Designing an antibody Fv against an RNA polymerase alpha C-terminal domain protein

The target is an RNA polymerase alpha subunit C-terminal domain-containing protein from Microvirga.

Target sequence, whose residues carry no prefix: MPNHYQERWEGPIGGLRLPFAAWKCLQDEGIKTIDQLKAKADRLEKFVGIGPRLAHIIRQELARMEAAERQTSDEA

Starting Fv, with heavy (H:) and light (L:) chains each numbered sequentially: VH: QVQLVQSGAEVKKPGASVKVSCKASGYTFDDYGISWVRQAPGQGIEWMGWIFIEYNFTNYAQKVQGRVTMTTDRSTSTAYMDLRSLRSDDTAVYYCARDDYRSSDGVTRFDPMNVWGQGTTVTVSS VL: DVVMTQSPLSLPVTLGQPASISCRSSQSLRRLIGNNYLNWFQQRPGQSPRRLIYKASNRASGVPDRFSGSGSGTDFTLKISRVEAEDVGFYYCMQDLQLPPTFGGGTKVEIK

Co-folded model of the target and the binder:
Amino acid sequence: MPNHYQERWEGPIGGLRLPFAAWKCLQDEGIKTIDQLKAKADRLEKFVGIGPRLAHIIRQELARMEAAERQTSDEA
Amino acid sequence: QVQLVQSGAEVKKPGASVKVSCKASGYTFDDYGISWVRQAPGQGIEWMGWIFIEYNFTNYAQKVQGRVTMTTDRSTSTAYMDLRSLRSDDTAVYYCARDDYRSSDGVTRFDPMNVWGQGTTVTVSS
Amino acid sequence: DVVMTQSPLSLPVTLGQPASISCRSSQSLRRLIGNNYLNWFQQRPGQSPRRLIYKASNRASGVPDRFSGSGSGTDFTLKISRVEAEDVGFYYCMQDLQLPPTFGGGTKVEIK
């Protein structure tokens, strides 16, 4: 039986592509910027509604975005 | 065709409330969000908040936090913005606009405010 | 909040001539390679806004090719290659990189 894929959404923090359930949990915790998210990235499972699966997805998206930004280097 | 049709003009006194409607047609209402913005006479555009309809998920601008409620009626494909404790500086044209933030199959549709309602003039006079 | 600053505030132009509008943000709007989270809107007199440009340089569907957007990071430009009478009105930039989305103060384009 094929798995139903939960759609991902980009925003309100641009560049992150997360399931809606993750976006709701992040908003409930007051996360509005990428830096706020990074500051709490190692404690995501403490957020209401974020289990290991959502935490993994969020951390993977952060890692993807950070890797892409390293490749572009500093472009003042 | 995608269309947002808003309710008619309102004249209110300070301290009252106003509820503006935004009826959607031509698309699957539940799959999108609605932003609300306003434009005071002779001034720019100010975002008031949004609602993502499927999840009844709202976020409000700090300036109106505590005075605004955004809701929907999914059976009529209609969004509502209720602004309470009106002040003279709430006089503005209020707009609804459709948001599409979906990403599927690796394609991102970061497409805010891609369709706008016609606007609703709210006048608050003492 | 990200502050968006437009210039000029008023831009009188002659029909058929080019027009250029500037928008600056208080922080970079660039995330990932090639993505700048800046939009341009047009508001004709007595009408609701419509989106012209998204992600700094992409024209929205149905927008004439005389409109173009450029820029990256904190500095962005909307250009109209040949102004037509129907281009009169206000133009607004908006950032949607982070909450809350914020608009520039607007630029009034008018025919001399």

All structures and outcomes described here are computed by a model, and none has been measured.

Q: How does the starting design respond to H:Trp50 to Ile, L:Arg31 to Trp and L:Leu99 to Tyr?

A: Predicted affinity decreases, and the starting design remains the incumbent. H:Trp50 and L:Leu99 both rest against the target's Pro12, while L:Arg31 hydrogen-bonds to the Gly14 backbone and lies against Gly15, Ile34 and Met65. Tryptophan may lack the flexible reach for that bond, but the variant has no reliable pose, and no edit can be singled out.

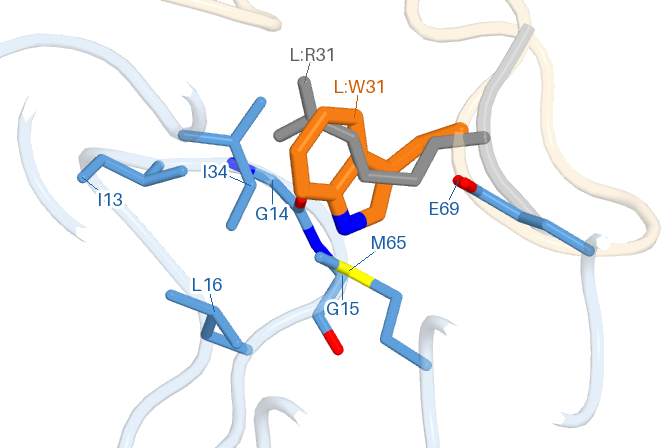
L:Arg31 to Trp on the earlier pose near Gly14, Gly15, Ile34 and Met65, with the old side chain gray, the new one orange and the target blue. Dashes in these pictures mark polar contacts in a single prediction; the text follows the consensus of the predictions, so the two can differ.

Q: What about H:Trp50 to Arg, H:Tyr55 to Val and L:Leu99 to Ile?

A: Predicted affinity decreases with this set. Both partners of the target's Pro12 change, one becoming charged, and H:Tyr55 loses the ring it lays against Phe20. Poorer nonpolar packing is plausible, although the model cannot place this variant with confidence.

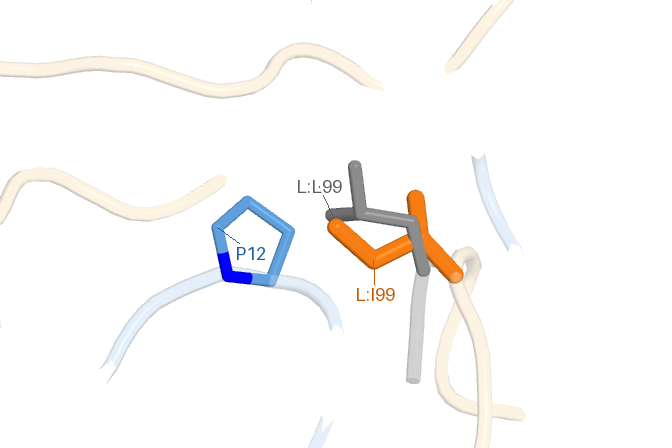
L:Leu99 to Ile beside the target's Pro12.

Q: What follows from H:Phe57 to Ile, H:Ser103 to Thr and H:Ser104 to Thr?

A: The result is a decrease in predicted affinity. H:Phe57, in CDR-H2, covers the target's helical residues Phe20, Trp23, Lys24 and Gln27, whereas the serines only graze the strand around Arg8. The lost ring is the likeliest cause, but there is no dependable new pose to confirm it.

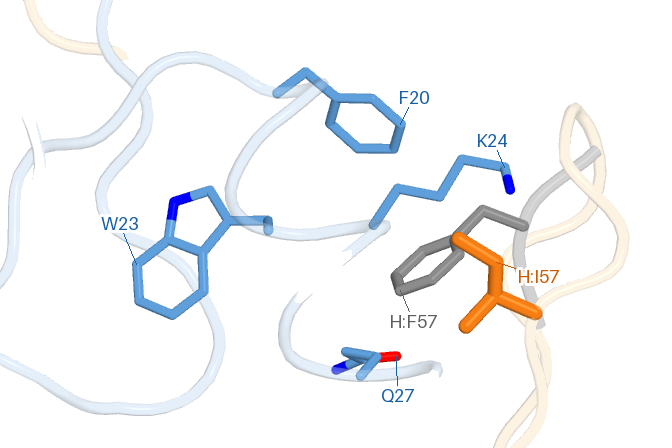
H:Phe57 to Ile among the target's Phe20, Trp23, Lys24 and Gln27.

Q: How does a design with H:Phe52 to Val, H:Ser103 to Gln and L:Ile33 to Ser fare?

A: Its predicted affinity decreases. In the incumbent, H:Phe52 leans on the target's Phe20, H:Ser103 brushes Arg8 through Glu10 and Arg17, and L:Ile33 just reaches Thr72. The variant's placement is uncertain, so the contacts do not reveal which edit matters.

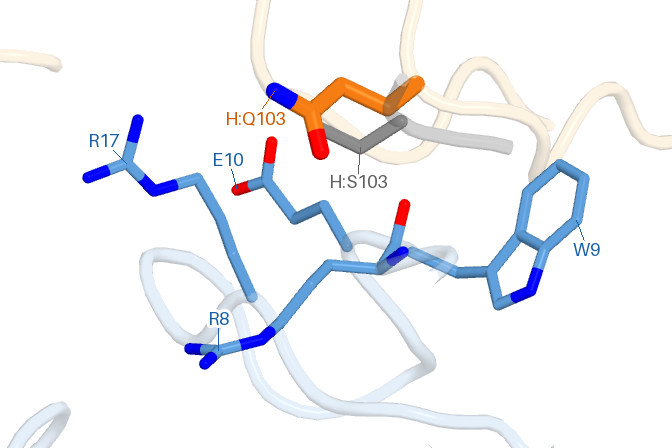
H:Ser103 to Gln near the target's Arg8, Trp9, Glu10 and Arg17.

Q: What is the effect of H:Thr108 to Glu with L:Arg30 to Tyr?

A: Together they decrease predicted affinity. H:Thr108 sits just within reach of the target's Glu10, and L:Arg30 makes no lasting contact. A new carboxylate could repel Glu10, though without a trustworthy pose this is only an inference.

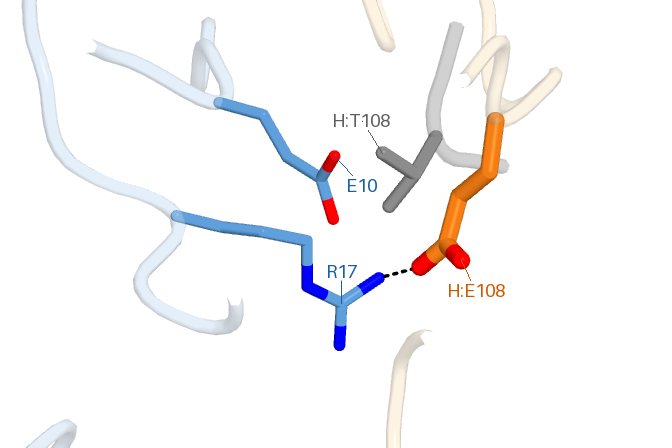
H:Thr108 to Glu near the target's Glu10 and Arg17.

Q: What does H:Phe57 to Leu do alone?

A: It decreases predicted affinity. No clear pose emerges, but this edit isolates the position. Leucine, like the earlier isoleucine, is hydrophobic without being flat, which suggests that the patch around the target's Phe20 and Trp23 prefers a broad aromatic ring.

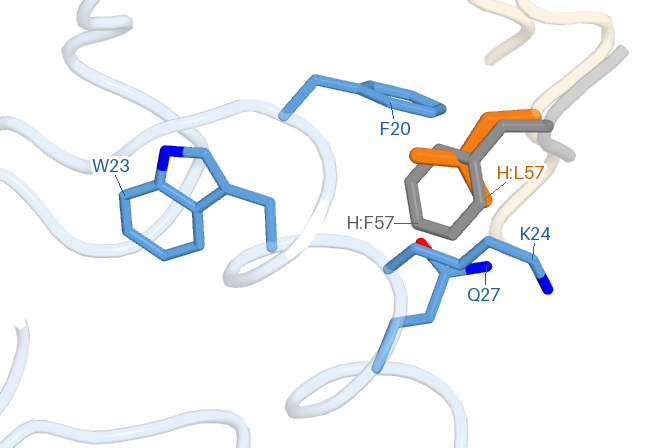
H:Phe57 to Leu beside the target's Phe20, Trp23, Lys24 and Gln27.

Q: And L:Leu99 to Gln alone?

A: Predicted affinity decreases here too, with no settled pose. A polar amide probably suits the nonpolar ring of the target's Pro12 less well than leucine does. Tyrosine and isoleucine also appear in weaker predictions, so shape may count too, though neither is tested alone.

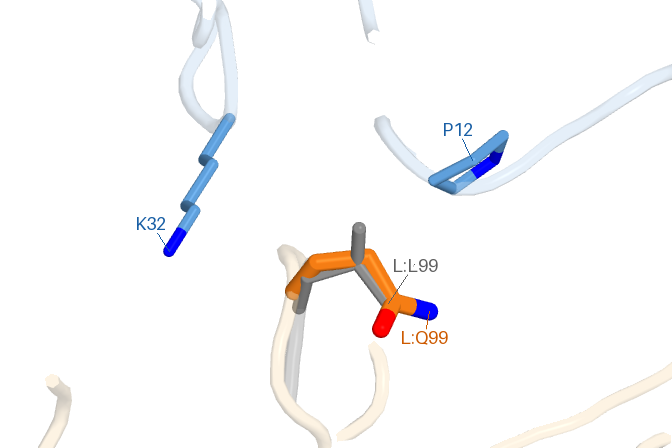
L:Leu99 to Gln near the target's Pro12 and Lys32.

Q: What happens with H:Asn59 to Asp, H:Thr108 to Ile and H:Arg109 to Tyr?

A: Predicted affinity increases, and this design becomes the incumbent, carrying all three edits forward. H:Asp59 trades the asparagine's hydrogen bond with the target's Gln27 for a salt bridge with Lys32. Where threonine only grazed Glu10, H:Ile108 lies against Glu7 and Trp9 and forms backbone hydrogen bonds with Arg8 and Glu10. H:Tyr109 rests on Glu10, where arginine had no stable partner.

CDR-H3 thus pairs with a target strand. Isoleucine is nonpolar and favors extended backbones, which may suit this site better than threonine or glutamate, but the credit belongs to the edits as a group.

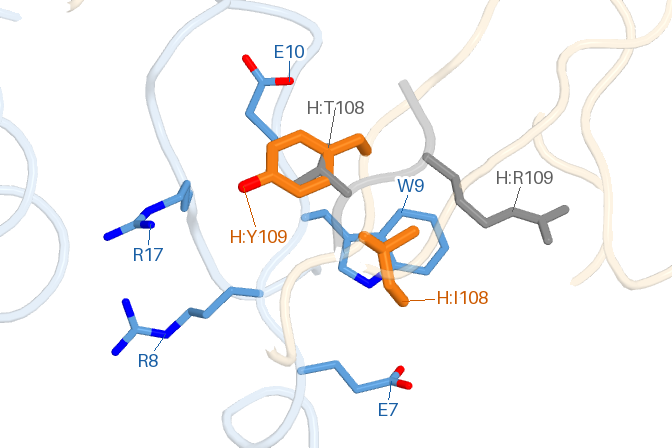
H:Thr108 to Ile and H:Arg109 to Tyr, with the old binder laid onto the new pose, near the target's Glu7, Arg8, Trp9, Glu10 and Arg17.

Q: How do H:Tyr55 to Trp, H:Phe57 to Leu and H:Gly106 to Thr compare with the new incumbent?

A: Predicted affinity decreases sharply. Both aromatic residues contact the target's Phe20 in the incumbent, and H:Gly106 skims Arg8. The leucine edit is already unfavorable alone in the starting design, so it probably contributes. With the pose unresolved, the other edits cannot be judged.

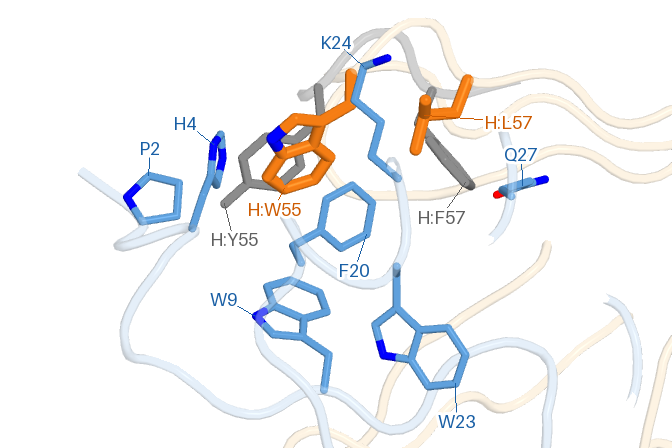
H:Tyr55 to Trp and H:Phe57 to Leu near the target's Pro2, His4, Phe20 and Trp23.

Q: What comes of L:Pro101 to Leu?

A: An increase in predicted affinity makes this the incumbent, and the leucine stays. Neither residue at this CDR-L3 position holds a contact with the target. Elsewhere, H:Asp59 swaps its Lys32 salt bridge for a hydrogen bond to Gln27, and L:Leu99 loses its packing and backbone bond with Lys32. These changes do not readily explain the gain. Removing proline's constraint may let the loop settle differently.

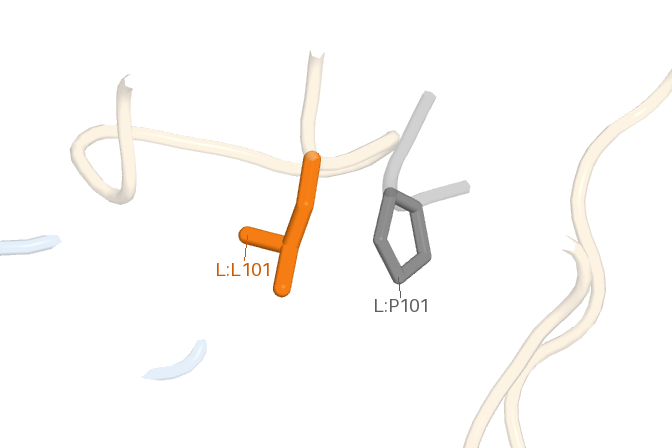
L:Pro101 to Leu, with no target residue close enough to be drawn.

Q: Where do H:Tyr55 to Val, H:Phe57 to Asp and L:Leu32 to Asp lead?

A: They bring a large decrease in predicted affinity. The rings facing the target's Phe20 are removed, and L:Leu32 against Met65 becomes an acid. Burying charges on nonpolar surfaces is generally costly and may be the problem, although the model offers no convincing pose.

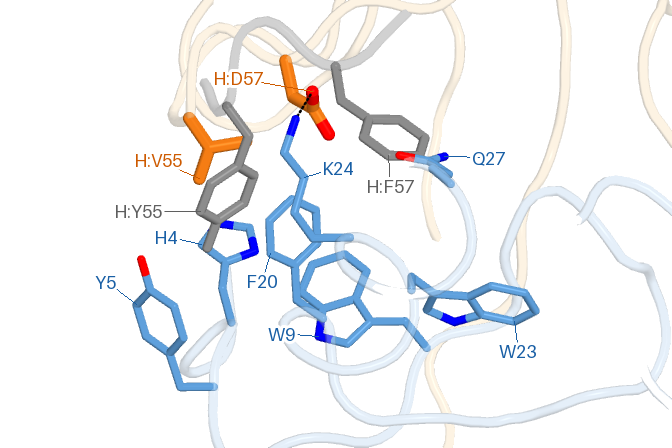
H:Phe57 to Asp and H:Tyr55 to Val near the target's Trp9, Phe20, Trp23, Lys24 and Gln27.

Q: What if the edits are H:Tyr109 to Ser and L:Tyr37 to Leu?

A: Predicted affinity decreases steeply. Both tyrosines lie against the target's Glu10, and L:Tyr37 also touches Gly14 and hydrogen-bonds to Glu10 and the Gly15 backbone. Leucine has no hydroxyl for those bonds, and serine offers little packing surface. Either loss could matter, and the new arrangement is too uncertain to inspect.

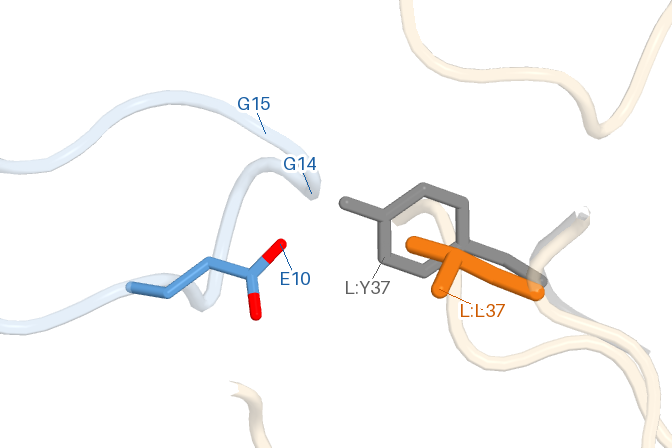
L:Tyr37 to Leu on the earlier pose beside the target's Glu10, Gly14 and Gly15.

Q: What results from H:Phe110 to Val, L:Leu32 to Ile and L:Gln98 to Leu?

A: There is a marked decrease in predicted affinity. In the incumbent, H:Phe110 only grazes the target's Glu10, L:Leu32 meets Met65 and L:Gln98 rests on Thr33. The variant cannot be placed reliably, and these contacts leave the size of the drop unexplained.

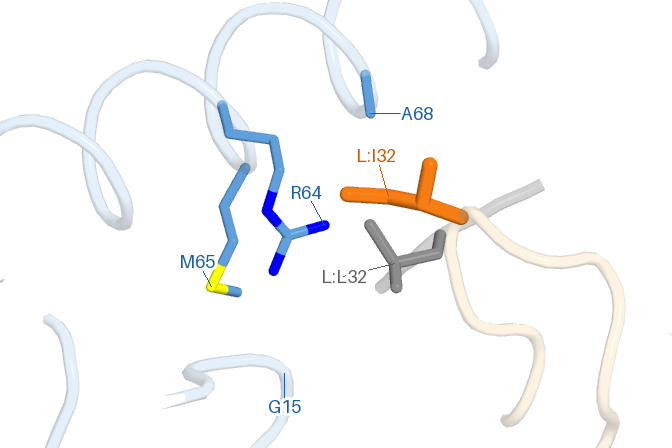
L:Leu32 to Ile near the target's Gly15, Arg64, Met65 and Ala68.

Q: How does H:Phe52 to Val combined with H:Phe110 to Ala perform?

A: Predicted affinity increases, so both edits pass into a new incumbent. H:Val52 keeps the phenylalanine's contacts with the target's Trp9 and Phe20. H:Ala110 forms a backbone hydrogen bond with Glu10, which the ring hardly reached. H:Trp50 gains packing on Trp9, Gly11 and Pro12, while H:Tyr101 leaves Trp9.

Less bulk may allow a closer fit to the strand. Neither edit is isolated, however, and valine at each of these positions appears in an earlier, less favorable design, so smaller is not automatically better.

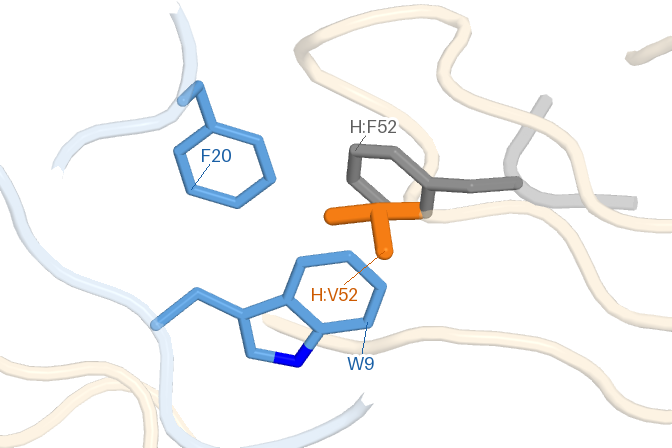
H:Phe52 to Val beside the target's Trp9 and Phe20.

Q: What do H:Asp59 to Val and H:Gly106 to Pro do?

A: They greatly decrease predicted affinity. H:Val59 only brushes the target's Gln27, losing the aspartate's hydrogen bond. H:Gly106 bonds to the Arg8 backbone, but proline, which restricts the backbone and has no amide hydrogen, makes no stable contact. H:Val107 also loses Arg8 and Arg17, and H:Glu54 loses Pro2, although H:Tyr101 regains Trp9. Both the lost polar bond and the disturbed strand pairing probably contribute.

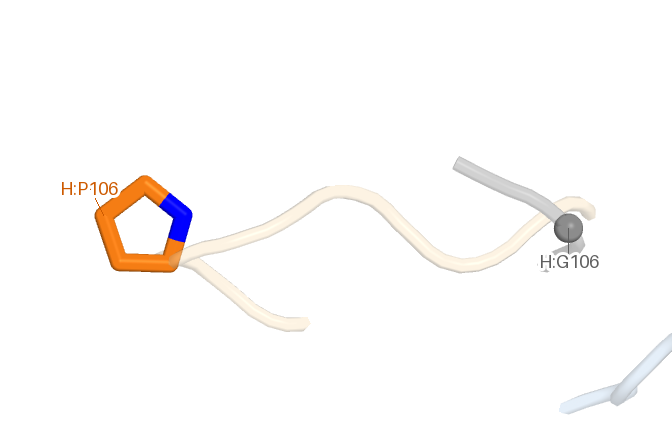
H:Gly106 to Pro, with the old binder laid onto the new pose and no target residue close enough to be drawn.

Q: What about H:Glu54 to Asp, H:Asp59 to Leu and H:Tyr109 to Leu?

A: Predicted affinity decreases by a wide margin. H:Glu54 touches the target's Pro2 and sits near the like-charged Glu7, and aspartate shortens it without removing that charge. Leucines cannot reproduce H:Asp59's bond to Gln27 or H:Tyr109's flat face, now against Arg17. Without a credible pose, these remain possible causes.

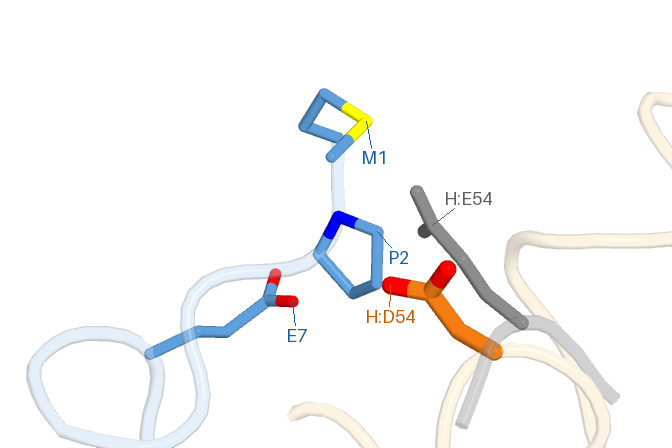
H:Glu54 to Asp on the earlier pose near the target's Met1, Pro2 and Glu7.

Q: What does H:Tyr55 to Met do alone?

A: It causes a large decrease in predicted affinity. The tyrosine contacts the target's Pro2, His4, Glu7 and Phe20 and hydrogen-bonds to Glu7. Methionine keeps only His4 and Phe20, and the pose moves, with H:Trp50 losing Trp9 and Gly11 and H:Val52 losing Phe20. The ring and hydroxyl together seem to steady this region, consistent with the poorer designs containing valine or tryptophan here.

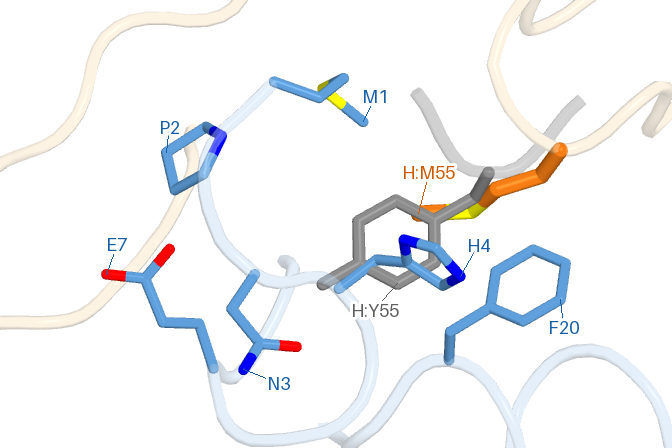
H:Tyr55 to Met near the target's Pro2, His4, Glu7 and Phe20.

Q: Which design is best overall?

A: It is the incumbent carrying H:Phe52 to Val, H:Asn59 to Asp, H:Thr108 to Ile, H:Arg109 to Tyr, H:Phe110 to Ala and L:Pro101 to Leu. Its predicted affinity is far above that of the start, and its modelled interface is moderately confident.

Final sequence: VH: QVQLVQSGAEVKKPGASVKVSCKASGYTFDDYGISWVRQAPGQGIEWMGWIVIEYNFTDYAQKVQGRVTMTTDRSTSTAYMDLRSLRSDDTAVYYCARDDYRSSDGVIYADPMNVWGQGTTVTVSS VL: DVVMTQSPLSLPVTLGQPASISCRSSQSLRRLIGNNYLNWFQQRPGQSPRRLIYKASNRASGVPDRFSGSGSGTDFTLKISRVEAEDVGFYYCMQDLQLPLTFGGGTKVEIK

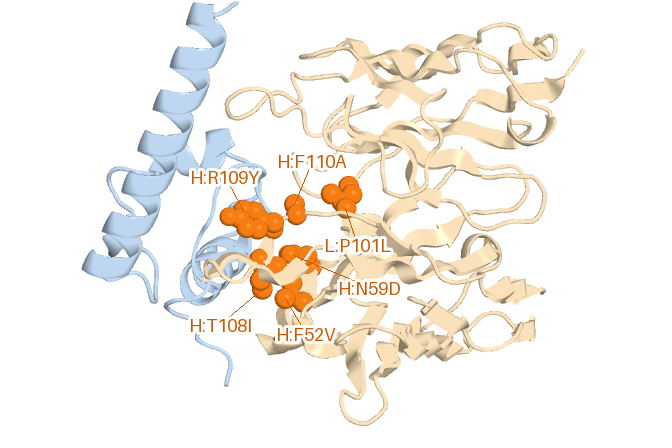
The whole final complex, with the target pale blue, the binder pale orange and side chains that differ from the start as orange spheres.

Q: What does this target want from a binder?

A: The predictions favor a CDR-H3 that pairs with the target's Arg8 to Glu10 strand, using glycine at H:106, nonpolar isoleucine at H:108 and small alanine at H:110, with H:Tyr109 against Arg17. They favor aromatic cover for the Trp9, Phe20 and Trp23 surface through H:Trp50, H:Tyr55 and H:Phe57, with compact H:Val52 alongside and polar H:Asp59 bonding to Gln27.

In the light chain, the favored design keeps L:Arg31 and L:Tyr37 as hydrogen-bond partners for the Gly14 and Gly15 backbone, with leucines at L:32 against Met65, at L:99 against Pro12 and at L:101 away from the target.

Single edits argue most directly against losing the ring at H:55 or H:57 and against glutamine at L:99. Combined edits suggest, less firmly, avoiding acids on the nonpolar patches, proline at H:106 and nonpolar replacements at H:59 or L:37.